# Antibody contacts on a CHCC-type zinc finger

The target, a zinc finger CHCC-type domain-containing protein, posed a problem of mixed chemistry. Its short strands and loops placed aromatic rings, prolines and cysteines beside polar and charged groups, so an antibody Fv had to cover nonpolar surface without stranding groups that need water or a partner. All structures and outcomes described here were computed, by predicting each complex and assessing its interface, and none was measured.

Target sequence: MTQAIIELLAKDLNPQGGVFCPSPKADMKIWNTHPKVYLDVAHTGEAKCPYCGTVYRLKAGEVVRAGH

Starting Fv: VH: QVQLVQSGAEVKKPGSSVKVSCKASGYTFTDHYISWVRQAPGQGLEYLGIISPYLDYTNYNEKFKGRVTITADKSTSTAYMELSSLRSEDTAVYYCAREGGDDDDDGHGMVVWGQGTMVTVSS VL: DVVMTQSPLSLPVTLGQPASISCRSSQSLDDYDGDSELYWFQQRPGQSPRRLIYEASNRASGVPDRFSGSGSGTDFTLKISRVEAEDVGVYYCMQDLYAPPTFGQGTKLEIK

Computed backbone of the complex, before any changes:
């Protein structure tokens, strides 16, 4: 299976610097989707879902917080 | 009815490997994830990893990455967990569990559990 | 990893009396929909774990209505309104919002 990659803007992250998988923007009609999980993106710039393997990646040039 | 039947108990020496099977029945095997969890004697539960038979995708608890391999055989509806470089602290009961889906009556989580496989690692 | 802390670890109860088990997580388990990814399992002596509660408050099919779950954020409770002899065993909470899923250390319920 080809790994899905979703590029994110800094504003797409929640205040903790993460996202949920599946995304609210994902196609929720897929039969027997996995439970919702939280993925930390801000610390390393990307995270991979432990259920489906979707990669969520902060777009190049995005700044999450001043003074990391 | 959904059922997970695991292979029998094993006694192993340190440094060897063990491979536990988990035969699924009563549902479409590729529709659900299979997780693996272990329980050392008198201890709590510890997650090892997960496989999607549909996606052919695995993810492991980082604690065990490099030693654990989870696979599935769709033709026999069977998942496998192999743990290598065994140590005495790997002595535990190993469980497989089927994850729920969005369309299940019973929601998400580890809905159905296998009966467990005792693995004893001793000199 | 998210640390799950249960209290008490040992819970002797008189038959017919209520029981309450607390589970606290090191991070909030709430998702953006307001659901909590918190699960309760029962393990009877010599048996595999059995899911009792999913998403903090939903009782699994076949679980008696004397079991109920509540809580949100970091604080969760499992209650048994009237303990029966068959309720003897160890109870675990589990979070599945953050990989890897993690379990509490267990609460052993005994009839005194």
């Amino acid at each position: 299976m080809t790994q899905a990659i979703i590029e994110l803007l800094a504003k797409d992250l929640n205040p903790q610097g993460g996202v949920f998988c599946p995304s609210p923007k994902a196609d929720m009609k897929i039969w027997n989707t996995h439970p919702k999980v939280y993925l930390d993106v801000a610390h390393t710039g990307e995270a991979k879902c432990p259920y489906c393997g979707t990669v969520y990646r902060l777009k190049a040039g995005e700044v999450v917080r001043a003074g990391h | 009815q959904v059922q997970l039947v695991q292979s029998g108990a094993e006694v192993k020496k340190p440094g060897s490997s063990v491979k536990v099977s988990c035969k699924a029945s009563g549902y479409t095997f590729t529709d659900h994830y299979i997780s693996w969890v272990r329980q050392a004697p008198g201890q709590g539960l510890e997650y090892l990893g997960i496989i999607s038979p549909y996606l052919d995708y695995t993810n492991y608890n980082e604690k065990f990455k490099g030693r654990v391999t989870i696979t599935a055989d769709k033709s026999t509806s069977t998942a496998y967990m192999e743990l290598s470089s065994l140590r005495s602290e790997d002595t535990a009961v190993y469980y497989c569990a089927r994850e729920g889906g969005d369309d299940d009556d019973d929601g998400h989580g580890m809905v159905v559990w296998g009966q467990g496989t005792m693995v004893t690692v001793s000199s | 990893d998210v640390v799950m802390t249960q209290s008490p670890l040992s819970l002797p109860v008189t038959l017919g009396q209520p029981a309450s088990i607390s589970c606290r997580s090191s991070q909030s388990l709430d998702d953006y929909d307001g659901d909590s990814e918190l699960y309760w399992f029962q393990q009877r002596p010599g048996q595999s774990p059995r899911r009792l509660i999913y998403e903090a408050s939903n009782r699994a099919s076949g679980v008696p209505d004397r079991f109920s779950g509540s809580g949100s954020g970091t604080d969760f409770t499992l209650k048994i309104s009237r303990v029966e002899a068959e309720d003897v065993g160890v109870y675990y909470c589990m979070q599945d919002l953050y990989a890897p899923p993690t379990f509490g250390q267990g609460t052993k319920l005994e009839i005194k």

HC and LC mark the binder's heavy and light chains, and residues without a chain label belong to the target. Numbering runs sequentially along each chain. Each mutant was compared with the template, the best design at that point.

## CDR-L3 and the P50–Y51 loop

LC A99→Y was made in the starting Fv, whose placement was too uncertain to assign the alanine any contacts. The modelled interface improved, and the mutant became the template. The tyrosine lay against target P50 and Y51, where its broad ring probably helped to settle the pose.

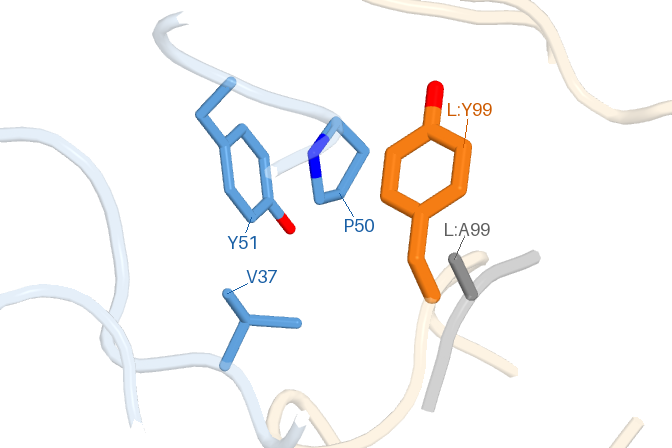
LC A99→Y near target V37, P50 and Y51, with the old side chain gray, the new one orange and target residues blue. Each close-up shows one of several predicted models, with close polar atoms joined by dashes; the text counts only contacts that most of the models share.

## CDR-H2 near C52 and CDR-L1 near K36

HC L55→S replaced a leucine that touched target M1 and C52. This was predicted to diminish binding. Serine kept only the M1 contact, suggesting that it was too short or too polar to cover the cysteine.

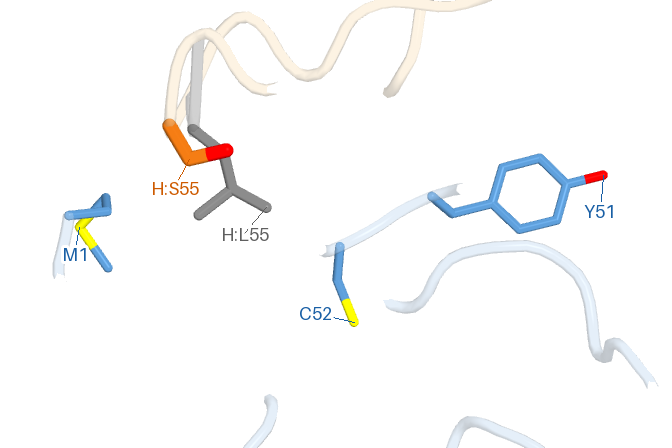
HC L55→S with target M1, Y51 and C52.

LC E37→D shortened an acid that formed a salt bridge with target K36. The modelled interface was about as good as before, and the template was kept. Aspartate only grazed K36, and both the HC L55 contact with M1 and a hydrogen bond from LC D96 to Y51 disappeared. New packing of HC Y33 against T33 may have offset these losses.

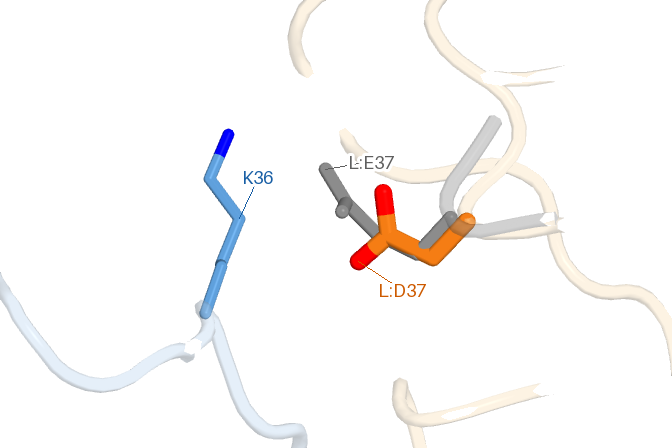
LC E37→D with target K36.

HC L55→W put the largest aromatic side chain in place of the leucine against M1 and C52. The modelled interface deteriorated. No reliable pose emerged, so crowding by the indole was only a possible explanation.

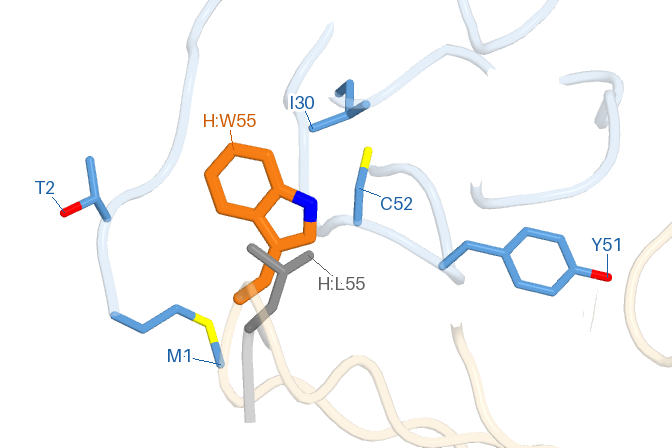
HC L55→W with target M1, T2, I30, Y51 and C52.

HC L55→F exchanged the same leucine, with the same two partners, for a smaller ring. It too was predicted to diminish binding, and the pose was again uncertain. Together, the three replacements suggested a preference for a medium-sized aliphatic side chain.

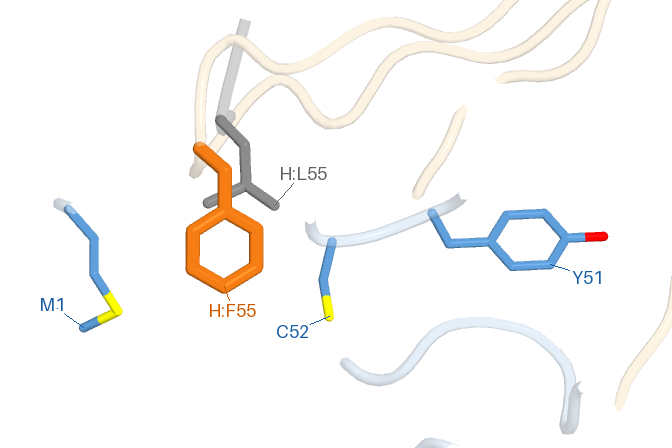
HC L55→F with target M1, Y51 and C52.

HC Y57→L removed a tyrosine that lay across target K48, Y51, C52 and G53 and hydrogen-bonded to the C49 backbone. Predicted binding was essentially unchanged, and tyrosine stayed. Leucine reached only C52, but HC Y33 gained packing against T33 and LC E37 against K36, perhaps in compensation.

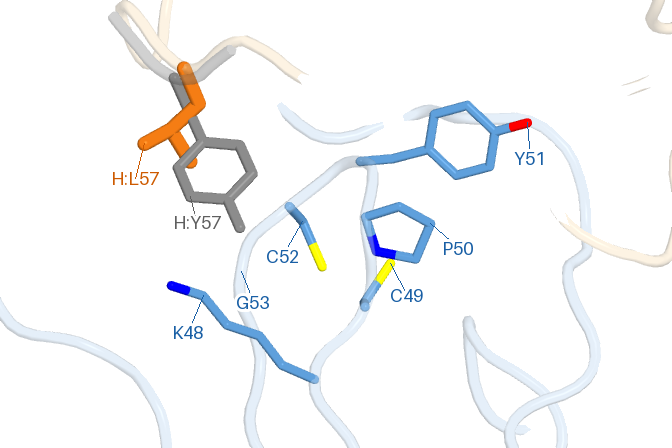
HC Y57→L beside the target stretch from K48 to G53.

## CDR-L3 between Y38 and Y51

LC L97→I changed the branching of a residue that touched target F20, K36, V37 and Y38 and shared a backbone hydrogen bond with Y38. The modelled interface improved, and isoleucine was carried forward. It kept that bond and all the packing except against Y38. Elsewhere, HC Y33 met T33, while LC D96 lost its hydrogen bond to Y51. The contacts did not clearly explain the gain, although β-branching may have favored an extended backbone suited to pairing with the strand.

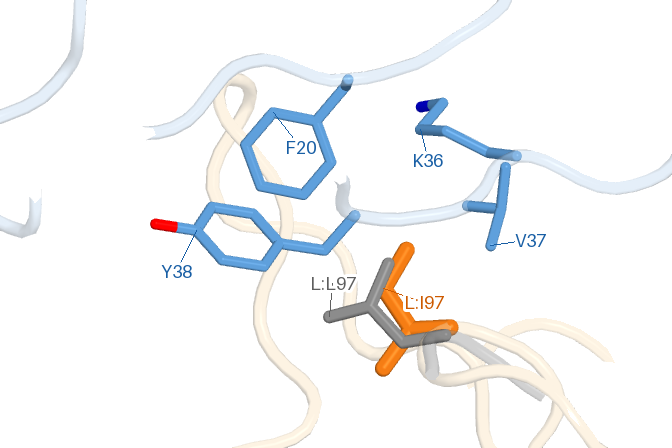
LC L97→I with target F20, K36, V37 and Y38.

LC Y99→A took away the ring resting on P50 and Y51. The reversion was predicted to diminish binding. Alanine touched only P50, and HC N59 lost its hydrogen bond to the P50 backbone, so the ring appeared both to cover Y51 and to support a neighboring contact.

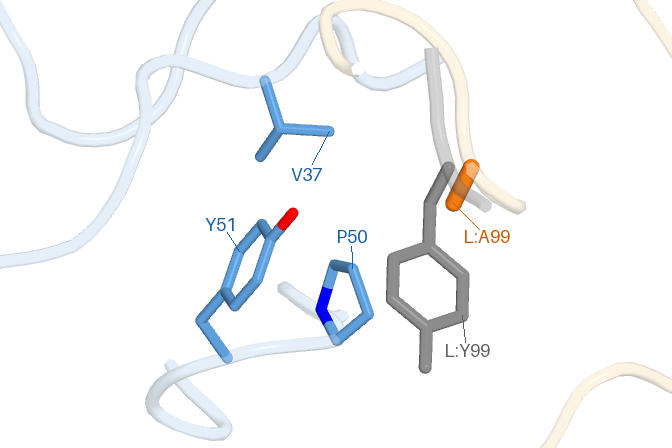
LC Y99→A with target V37, P50 and Y51.

LC Y98→P replaced a tyrosine packed against target Y38. The modelled interface deteriorated sharply, leaving no dependable pose. Besides removing an aromatic ring, proline restricts the backbone, and it may have disturbed the adjacent hydrogen bond from LC I97.

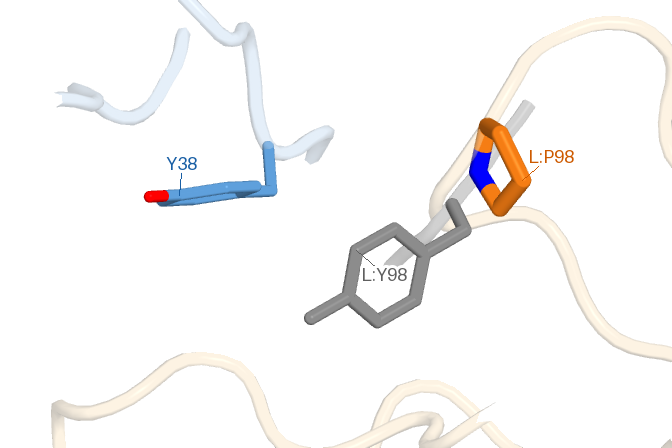
LC Y98→P with target Y38.

## Around K36, H34 and Y51

LC D31→I substituted a hydrophobic residue for an aspartate that touched target F20 and K36 and formed a salt bridge with the lysine. Predicted binding diminished. Isoleucine retained only F20, LC E37 also lost its bridge to K36, and HC Y33 lost its hydrogen bond to the Y51 backbone. LC Y32 moved from P24 to N14 and P15. The charge pair had probably helped to hold CDR-L1 in register.

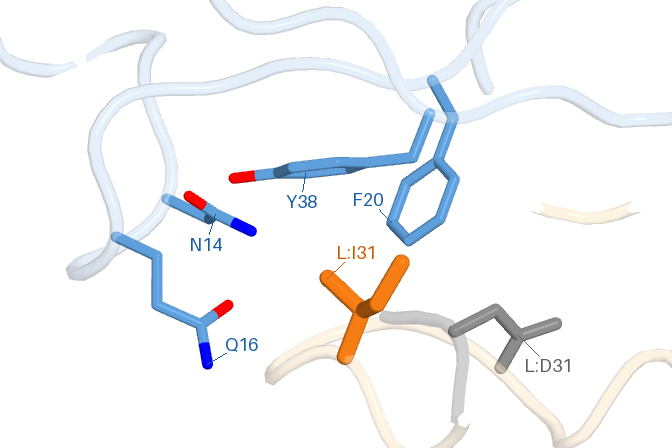
LC D31→I with target N14, Q16, F20 and Y38, the old binder superimposed on the new pose.

HC Y33→G deleted a CDR-H1 side chain that contacted target T33, H34 and Y51 and hydrogen-bonded to the Y51 backbone. The modelled interface deteriorated. Glycine scarcely reached T33, and the pose shifted, taking LC I97 away from K36 and V37. New packing of HC H32 against N32 and a hydrogen bond from HC H108 to W31 apparently could not make up for the ring.

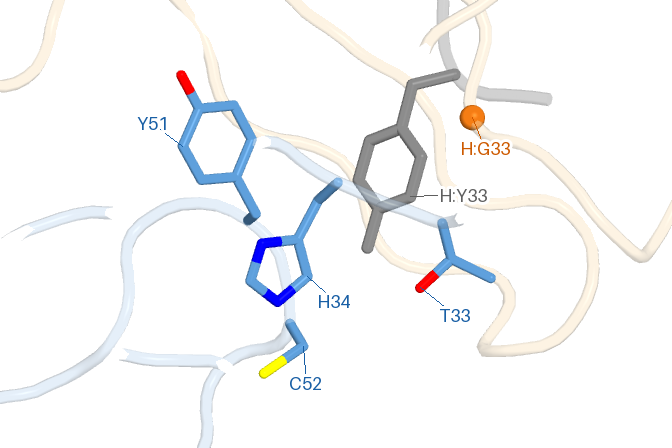
HC Y33→G with target T33, H34, Y51 and C52.

LC Y99→E placed an acid where tyrosine had covered P50 and Y51. It was predicted to diminish binding greatly. Glutamate kept only P50, and although HC Y57 also reached that proline, the HC N59 hydrogen bond and the LC I97 contact with K36 were lost. Since alanine had cost less, a charge on this largely nonpolar patch probably added its own penalty.

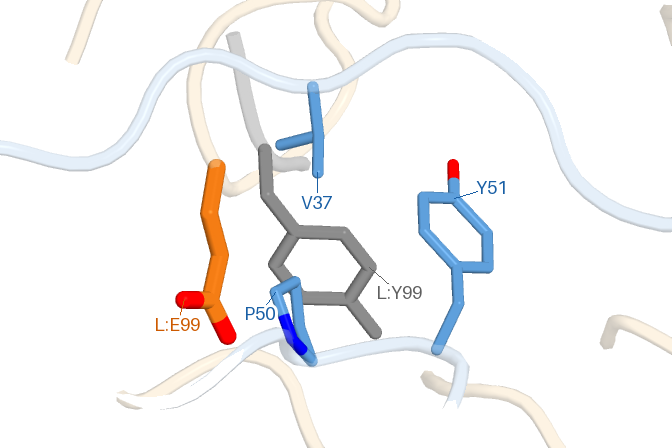
LC Y99→E with target V37, P50 and Y51.

## The CDR-H2 and CDR-L1 flanks

HC Y54→V trimmed a tyrosine whose only partner was target M1. The modelled interface held about level, and the template stood. Valine made no consistent contact, implying that the ring contributed little in that template.

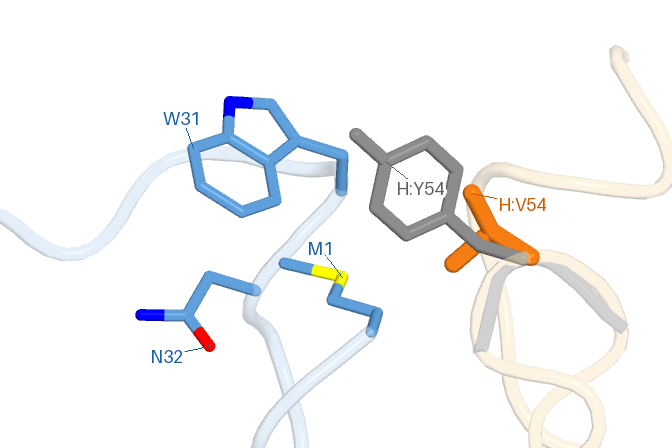
HC Y54→V with target M1, W31 and N32.

LC D31→Q exchanged the acid that touched F20 and paired with K36 for a longer, neutral amide. Predicted binding fell steeply, and the binder could not be placed with confidence. Alongside the isoleucine result, this suggested that polarity alone was insufficient and that aspartate's charge, perhaps with its short reach, mattered.

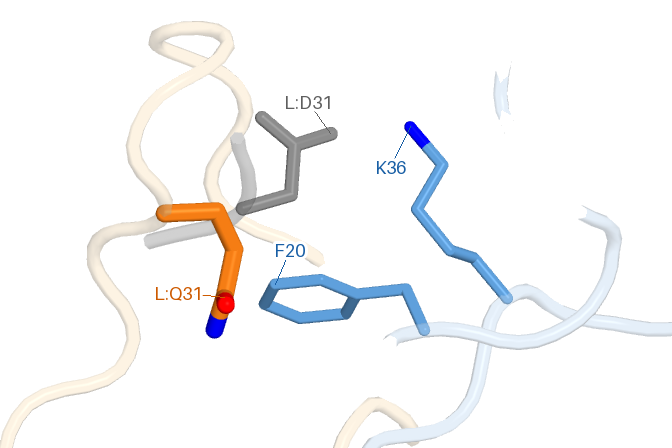
LC D31→Q with target F20 and K36, the mutant superimposed on the template's pose.

HC Y57→D introduced a short acid in place of the ring spanning K48, Y51, C52 and G53. The modelled interface deteriorated severely, with no trustworthy pose to inspect. Leucine had been tolerated in an earlier template, so the position probably needed nonpolar bulk, despite the nearby lysine.

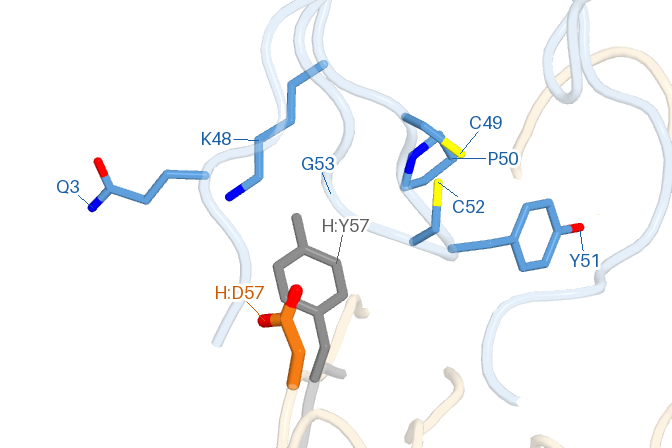
HC Y57→D with target Q3 and the stretch from K48 to G53.

HC T58→A altered a threonine that had no persistent contact with the target. The substitution was predicted to boost binding and joined the template. Alanine made no steady contact either, but HC Y54 now reached I30. Any benefit was presumably indirect, perhaps through a small adjustment of CDR-H2.

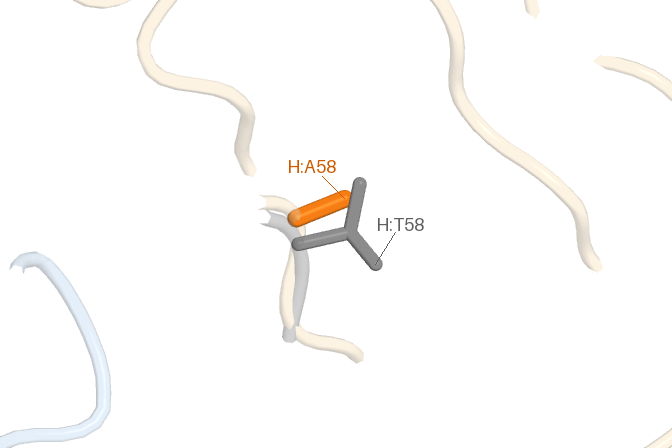
HC T58→A, with no target residue near enough to be drawn.

## The T33–K36 loop

HC H108→Y changed a CDR-H3 histidine lying against target T33 and H34. The modelled interface improved, making this mutant the template. Tyrosine preserved both contacts and added P35, probably because its longer aromatic side chain could reach the proline ring.

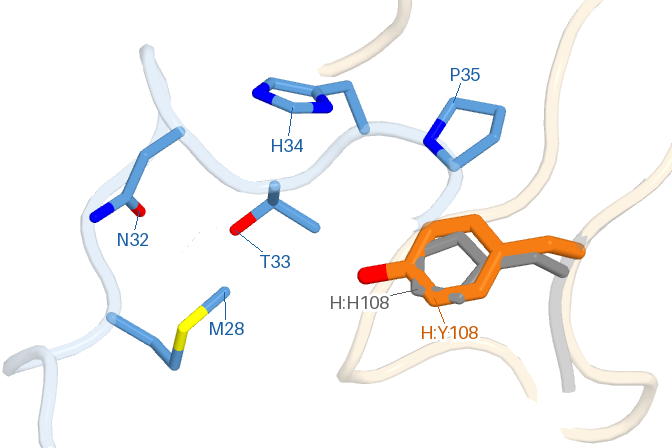
HC H108→Y with target M28, N32, T33, H34 and P35.

LC E37→L removed an acid that, in this template, only brushed K36. A large drop in predicted binding followed. Leucine packed against K36, but LC I97 lost that contact, HC Y33 lost a hydrogen bond to the W31 backbone, and HC Y54 left W31. HC D102 gained a backbone hydrogen bond with N32. Because aspartate had been tolerated earlier, negative charge near the lysine may have mattered even without a close salt bridge.

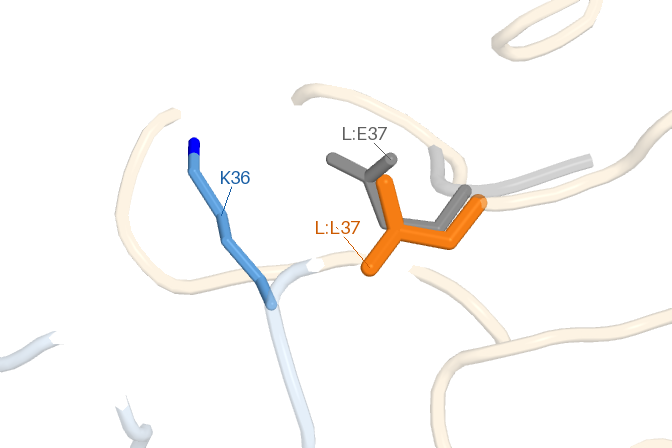
LC E37→L with target K36.

## The interface as a whole

The best design carried HC T58→A/H108→Y and LC L97→I/A99→Y. Its interface was confidently modelled and far better than that of the starting Fv.

Final Fv: VH: QVQLVQSGAEVKKPGSSVKVSCKASGYTFTDHYISWVRQAPGQGLEYLGIISPYLDYANYNEKFKGRVTITADKSTSTAYMELSSLRSEDTAVYYCAREGGDDDDDGYGMVVWGQGTMVTVSS VL: DVVMTQSPLSLPVTLGQPASISCRSSQSLDDYDGDSELYWFQQRPGQSPRRLIYEASNRASGVPDRFSGSGSGTDFTLKISRVEAEDVGVYYCMQDIYYPPTFGQGTKLEIK

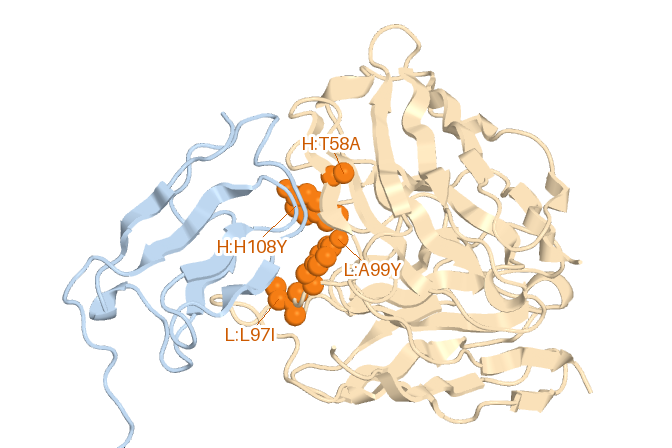
The final complex, with the target pale blue, the binder pale orange and side chains that differ from the start as orange spheres.

The predictions favored aromatic cover for two target loops: LC Y99 on P50 and Y51, HC Y108 along T33 to P35, and HC Y33 spanning both loops with added hydrogen bonds to the target backbone. Near C52, they preferred leucine at HC 55 and nonpolar bulk, either tyrosine or leucine, at HC 57. Along the Y38 strand they favored isoleucine at LC 97, with its backbone hydrogen bond intact, beside LC Y98. Target K36 was best served by aspartate at LC 31 and an acid at LC 37. Alanine was preferred at HC 58 without direct contact, and HC 54 tolerated valine when tested.

The predictions argued against neutralizing either acid near K36, placing acids at LC 99 or HC 57, putting proline at LC 98, stripping the rings from HC 33 or LC 99, and replacing HC L55 with serine or an aromatic residue.